Interviewer: What surface of the target does the binder cover?

Designer: A patch of helix and neighbouring loops on S-ribosylhomocysteine lyase, mixing hydrophobic and charged side chains. The 89-residue minibinder meets it mainly through its first helix. Every structure and effect here comes from comparing computed predictions, and none is measured.

Interviewer: The target sequence is: MEKIASFTIDHLRLEPGVYVSRVDKDPATGAAVTTFDLRMCAPNREPVMNTAELHTIEHLGATFLRNDPEWASRVVYFGPMGCRTGNYLLLFGEYGSHDVIGLVTRMFEFIRDFEGEVPGAKPDECGNYLDQNLGMARWHARRYLESTLRRMDEAHMSYPARG

The starting binder is: MTRDEKEDLFFYSIWLAKYFRKNGDKKAAKALVKLAAIFFDKYGLEEYKDVKEFAERELEEYEKKHGSVEVTDEDLEFYAQKYLGELLK

Co-folded model of the target and the binder:
């Protein structure tokens, strides 16, 4: 059984950043989907985010993305990683990290600044509507903005090679 | 200290407390929740009362299931320096 590409990345050296995880192309049509790794916590070196704040980030991020006048029509998916150290963003098209830093920054500014009831946090709109933590979600967004998104460089856009 | 730095002390304590609760370190988990409550009161973080109360309920539920420990003022100083020392400078 061969390792999938995600397992070939040295997670012990991976820092928070915005990475192209992969570009998949439909062989029949040539249509591309780019998967972005929006890494918010250093894997295995920092605590993970808990389900409540990740769920709130998902609700707010999806709301922002699906309403963005430039990108909404290209959004395929946004959601948390199973390991709880970040989120995946999937977009129609072939892009690099430089193409989406503005979008991702604006999304996390929206999350950082959000006040009021989390969109979709109602029993008829969400499968686990009580599993939310706006305060923690806002704090994680500010941390990601200040430590990473507003200090972006090539080291935080390229996966570390295995040594 | 700036408002952001005060918030960092509060939220980072809660973030670490969840980590230690998951890993079974009862004393570290309880100490960090107590430190978060201290920062909440000291810095007037009333807008985050729901976050504080949720963290306290999580600890209470954990202690009902796994037992409680005592945390002294010396323990609080120890864990604050060990895990929050850079933020406290």

Does E7Y+Y12W cost us anything in binding?

Designer: Yes, a great deal, by prediction. In the starting binder's first helix, Glu7 forms a salt bridge with target Arg142, and Tyr12 rests against target Trp139. The mutant has no reliable placement, and this pair alone cannot tell us which substitution is responsible.

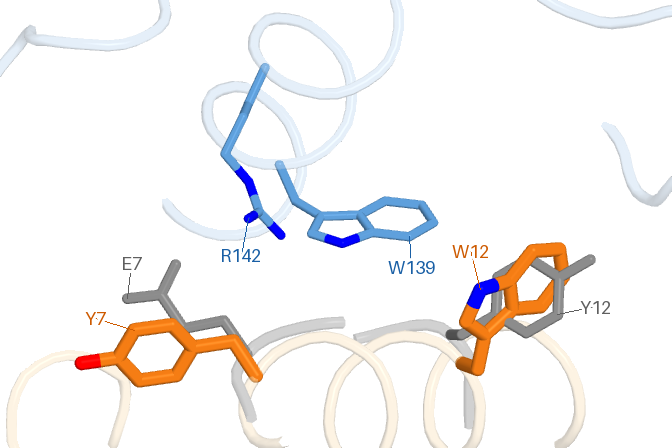
E7Y+Y12W beside target Trp139 and Arg142, with old side chains gray, new ones orange and target residues blue. Only one of the repeated predictions is pictured each time, with dashes for its possible hydrogen bonds; a bond that most other predictions lack is treated as absent in the text.

Interviewer: Is D8E+F11L expected to increase affinity?

Designer: No, a large decrease is expected. Binder Asp8 hydrogen-bonds to target Trp139 and pairs with Arg142, while binder Phe11 lies across target Gly135, Met136 and Trp139. With a longer acid and a smaller hydrophobic group, no convincing complex emerges. Either change could be the cause.

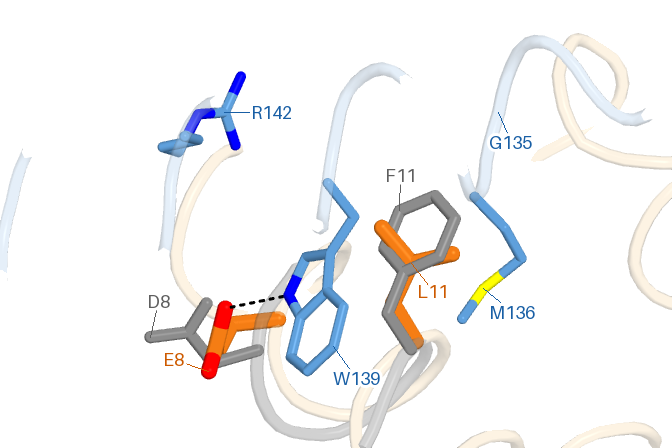
D8E+F11L with target Gly135, Met136, Trp139 and Arg142.

Interviewer: How does E7K fare against the current lead, still the starting design?

Designer: Far worse in the model. The substitution puts a positive charge where the binder's acid pairs with target Arg142, and the binding position becomes uncertain. Trading attraction for repulsion is a likely explanation.

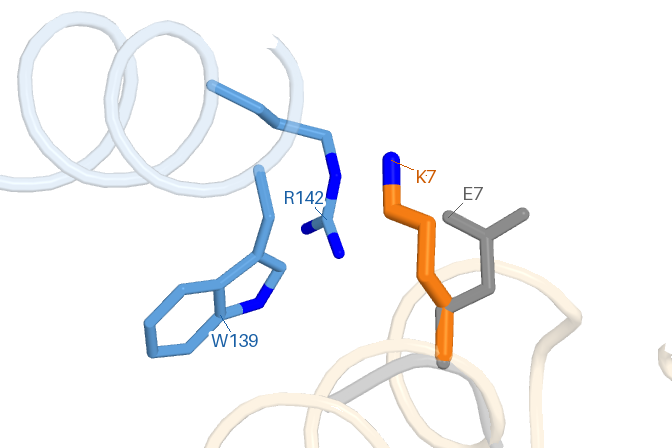
E7K laid onto the earlier design's pose, near target Trp139 and Arg142.

Interviewer: Is predicted binding better after D4N+G85K, or not?

Designer: It's worse. Binder Asp4, early in the first helix, forms a salt bridge with target Arg142 but sits near the target's negative Glu146. Asn4 still touches Arg142 and gains a hydrogen bond to Glu146, yet loses the bridge. Binder position 85, in the fourth helix, makes no lasting target contact either way. I suspect the lost charge, though the pair doesn't isolate it.

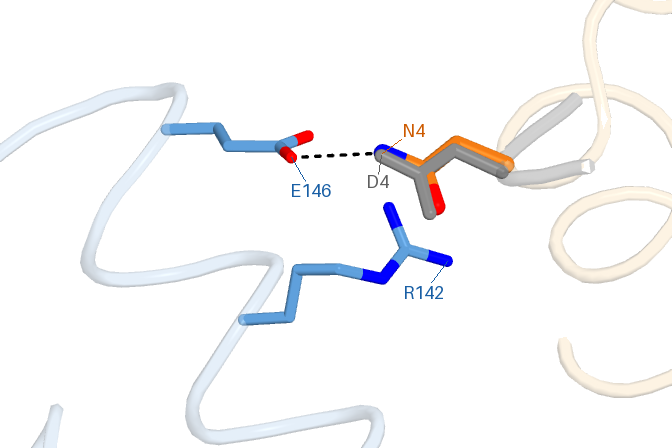
D4N with target Arg142 and Glu146.

Interviewer: Does F11V cost us any binding?

Designer: Yes, predicted binding drops. The binder sits differently, with Val11 touching target Pro47 instead of the Gly135, Met136 and Trp139 patch. Valine is probably too small to stand in for the broad phenyl ring.

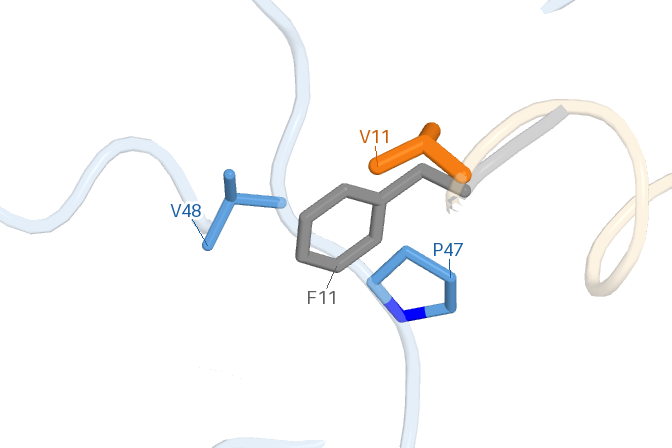
F11V with the old binder laid onto the new pose, near target Pro47 and Val48.

Interviewer: Should we expect higher affinity from D4Q+F11W?

Designer: No, we should expect much lower. The model cannot place this mutant with confidence. Glutamine removes a charge facing target Arg142, and tryptophan may be too bulky for the space binder Phe11 fills, but their effects can't be separated.

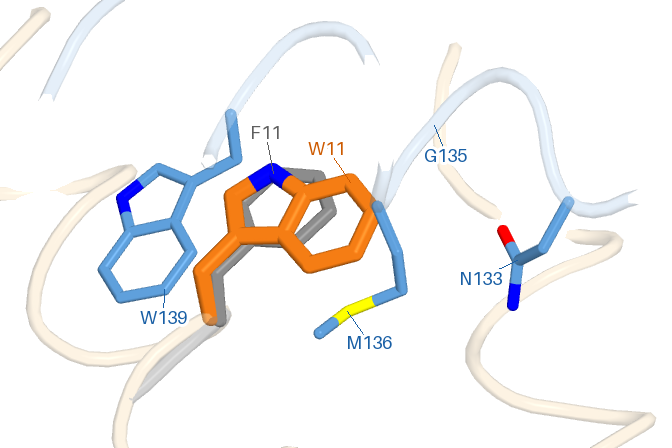
F11W laid onto the earlier design's pose, among target Asn133, Gly135, Met136 and Trp139.

Interviewer: How does Y12M+F54K compare with the current lead?

Designer: It is predicted to fare far better, and becomes the current lead. Binder Met12 leans on target Trp139, as the tyrosine does. In the binder's third helix, Phe54 only grazes target Asn133, and Lys54 brushes both Asn133 and Ala52. These small differences don't explain so large a gain.

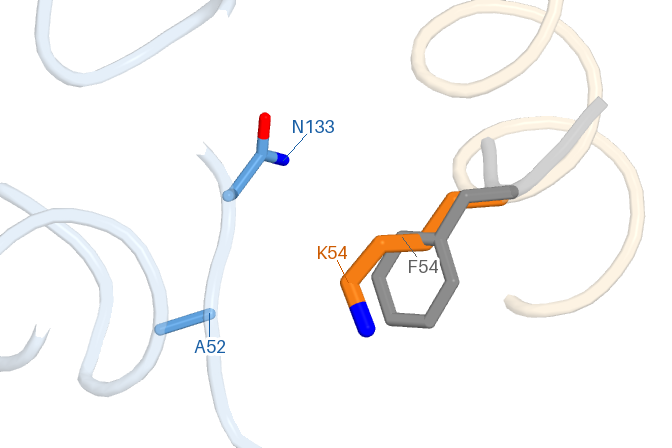
F54K beside target Ala52 and Asn133.

Interviewer: With those two carried forward, is binding better after E7R?

Designer: No, it's predicted to be far worse, with no dependable bound arrangement. Like lysine, arginine replaces the binder's salt bridge to target Arg142 with a charge that should repel it.

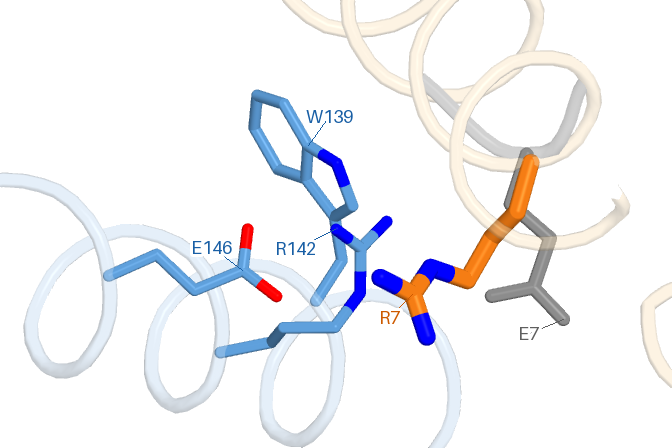
E7R laid onto the earlier design's pose, near target Trp139, Arg142 and Glu146.

Interviewer: Is there a binding cost to Y19F?

Designer: No, modelled binding holds about level. Both rings at this first-helix position sit against Pro47 in a target loop, suggesting that the tyrosine hydroxyl adds little. The current lead keeps Tyr19.

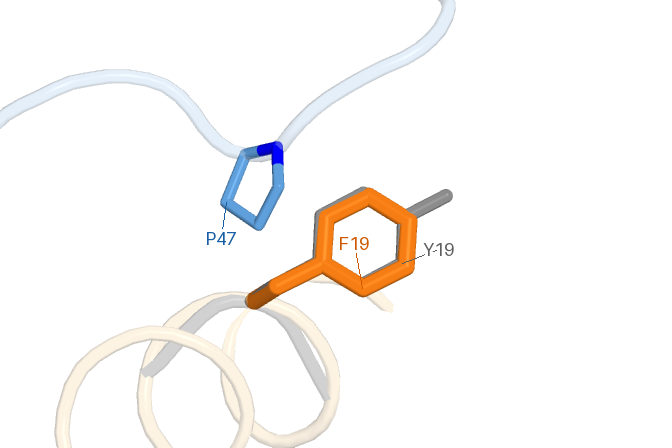
Y19F beside target Pro47.

Interviewer: Is D4N alone expected to raise affinity?

Designer: No, a decrease is expected. In the current lead, Asp4 holds target Arg142 through both a salt bridge and a backbone hydrogen bond. Asn4 stays in contact but loses both. Since the side chains are similar in size, the charge seems worth having even with target Glu146 nearby.

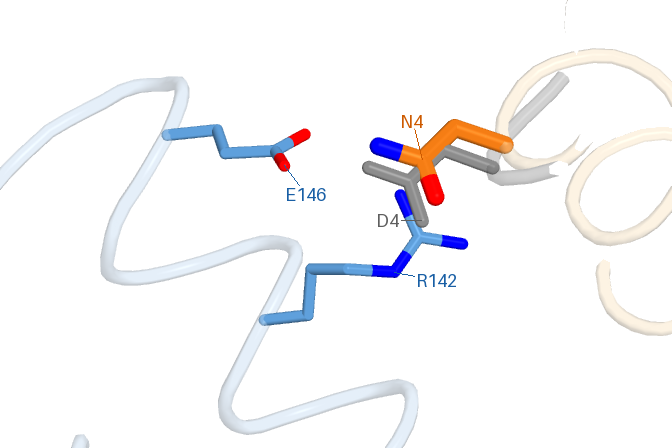
D4N next to target Arg142 and Glu146.

Interviewer: How does E7Y fare by itself?

Designer: Far worse than the current lead, by prediction. Tyrosine cannot make the salt bridge to target Arg142, and the mutant finds no clear seat. A neutral ring suffers here as the positive residues do, so losing the acid may be the common cause.

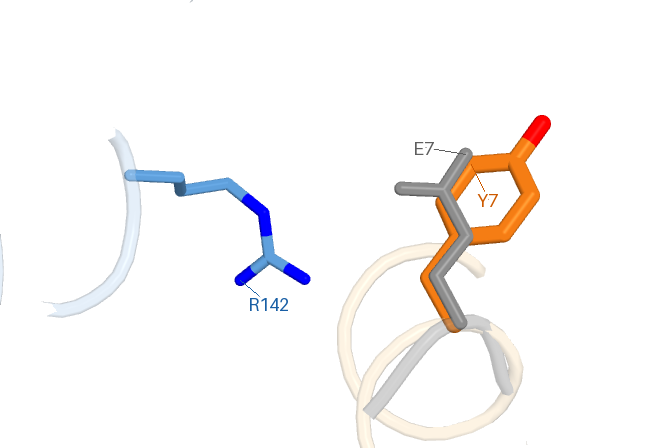
E7Y laid onto the earlier design's pose, beside target Arg142.

Interviewer: Is binding better after V51W, or not?

Designer: Computed binding is much worse. Val51 reaches from the binder's third helix to target Gly135 and Met136. Glycine lets a small side chain come close to the target's backbone, and tryptophan probably crowds that space, though the mutant's placement is too uncertain to confirm it.

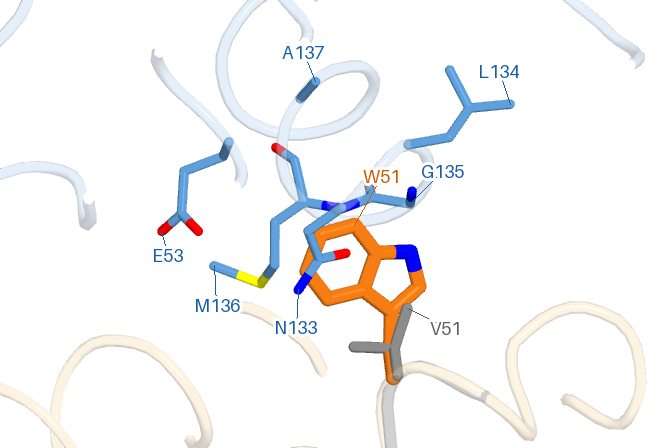
V51W laid onto the earlier design's pose, with target Glu53 and Asn133 through Ala137.

Interviewer: Does K18N cost us anything?

Designer: No, it gains predicted binding and joins the current lead. Lys18, in the binder's first helix, touches target Asn50 and forms a salt bridge with target Glu53. Asn18 keeps only the Asn50 contact. A short amide may suit that polar loop, but the contacts don't explain why giving up the bridge helps.

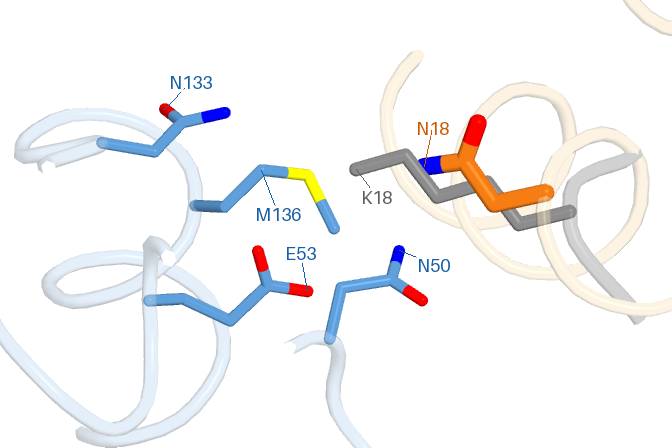
K18N with target Asn50, Glu53, Asn133 and Met136.

Interviewer: Is Y19H expected to increase affinity?

Designer: Yes, an increase is expected, and the substitution is carried forward. Binder His19 meets target Pro47, just as tyrosine and phenylalanine do. Its smaller, more polar ring may fit the surroundings better, although the shared contact doesn't settle why.

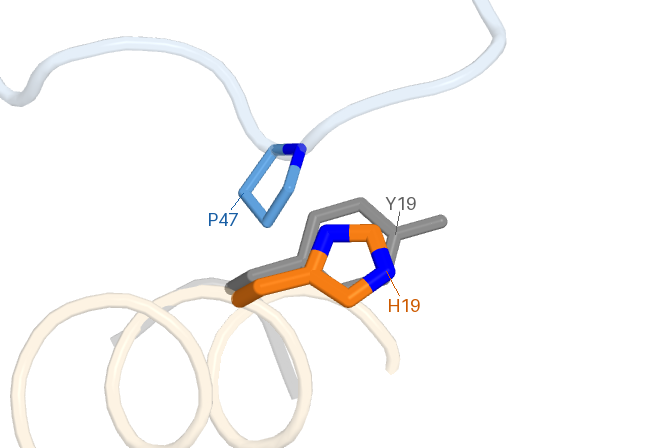
Y19H beside target Pro47.

Interviewer: How does the reversion M12Y fare against the current lead?

Designer: About equally in the model, so Met12 stays. Either side chain lies against target Trp139, and with tyrosine, binder Trp15 also picks up a contact with target Cys41. This suggests that F54K supplies much of the earlier paired gain, though binder positions 18 and 19 now differ too.

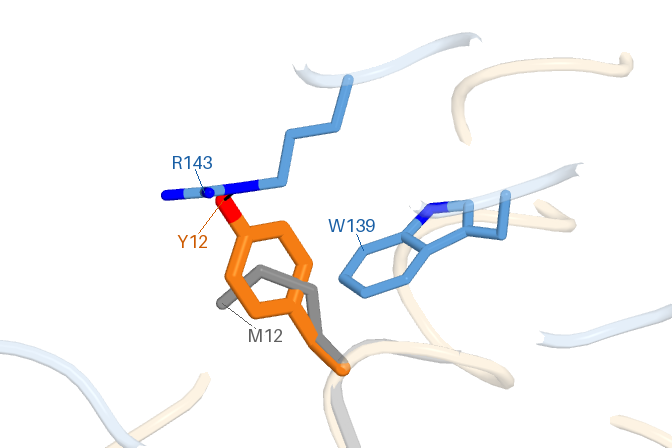
M12Y with target Trp139 and Arg143.

Interviewer: Is binding better after D4Y?

Designer: No, it's predicted to be worse. Binder Tyr4 still rests on target Arg142, but the salt bridge and backbone hydrogen bond are gone. As with asparagine, contact alone seems not to replace them.

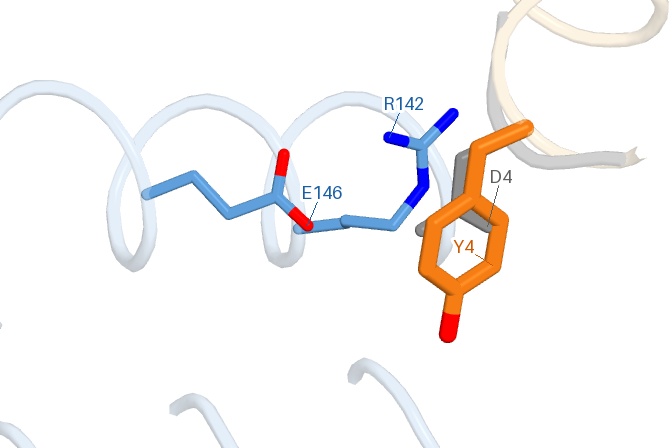
D4Y with target Arg142 and Glu146.

Interviewer: Which design comes out best overall?

Designer: The one carrying Y12M+K18N+Y19H+F54K. Its predicted binding is far better than the starting binder's, and its interface is modelled with confidence.

Its sequence is: MTRDEKEDLFFMSIWLANHFRKNGDKKAAKALVKLAAIFFDKYGLEEYKDVKEKAERELEEYEKKHGSVEVTDEDLEFYAQKYLGELLK

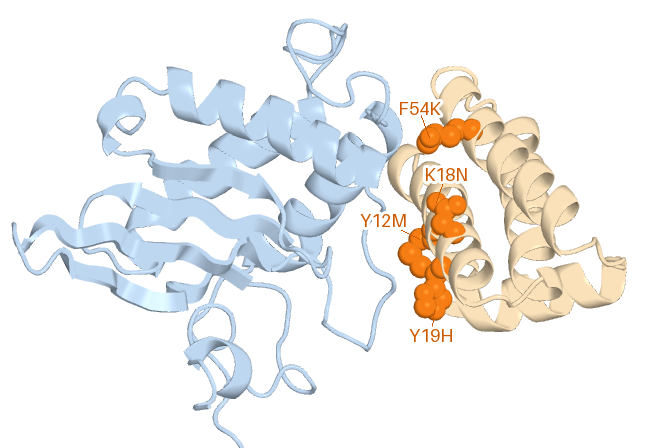
The whole final complex, with the target pale blue, the binder pale orange and side chains that differ from the start as orange spheres.

Interviewer: What does this target want from a binder?

Designer: The predictions favor acids around target Arg142, supplied by binder Asp4, Glu7 and Asp8. Replacing Glu7 is very costly and replacing Asp4 less so, while Asp8 is never changed alone.

They also favor closely sized hydrophobic groups over target Gly135, Met136 and Trp139, with a phenyl ring at binder position 11 and a compact valine at 51. Binder Ile14 adds contact with target Met136, and binder Trp15 spans the target's helix and Pro47 loop, hydrogen-bonding to the backbone of target Val48. Neither is varied, so their importance is inferred from contacts.

Elsewhere on the binder, the predictions accept methionine or tyrosine at 12, and prefer asparagine at 18, histidine at 19 and probably lysine at 54. They argue against neutralizing or reversing the charges facing target Arg142, shrinking binder Phe11, or putting a bulky ring at binder position 51.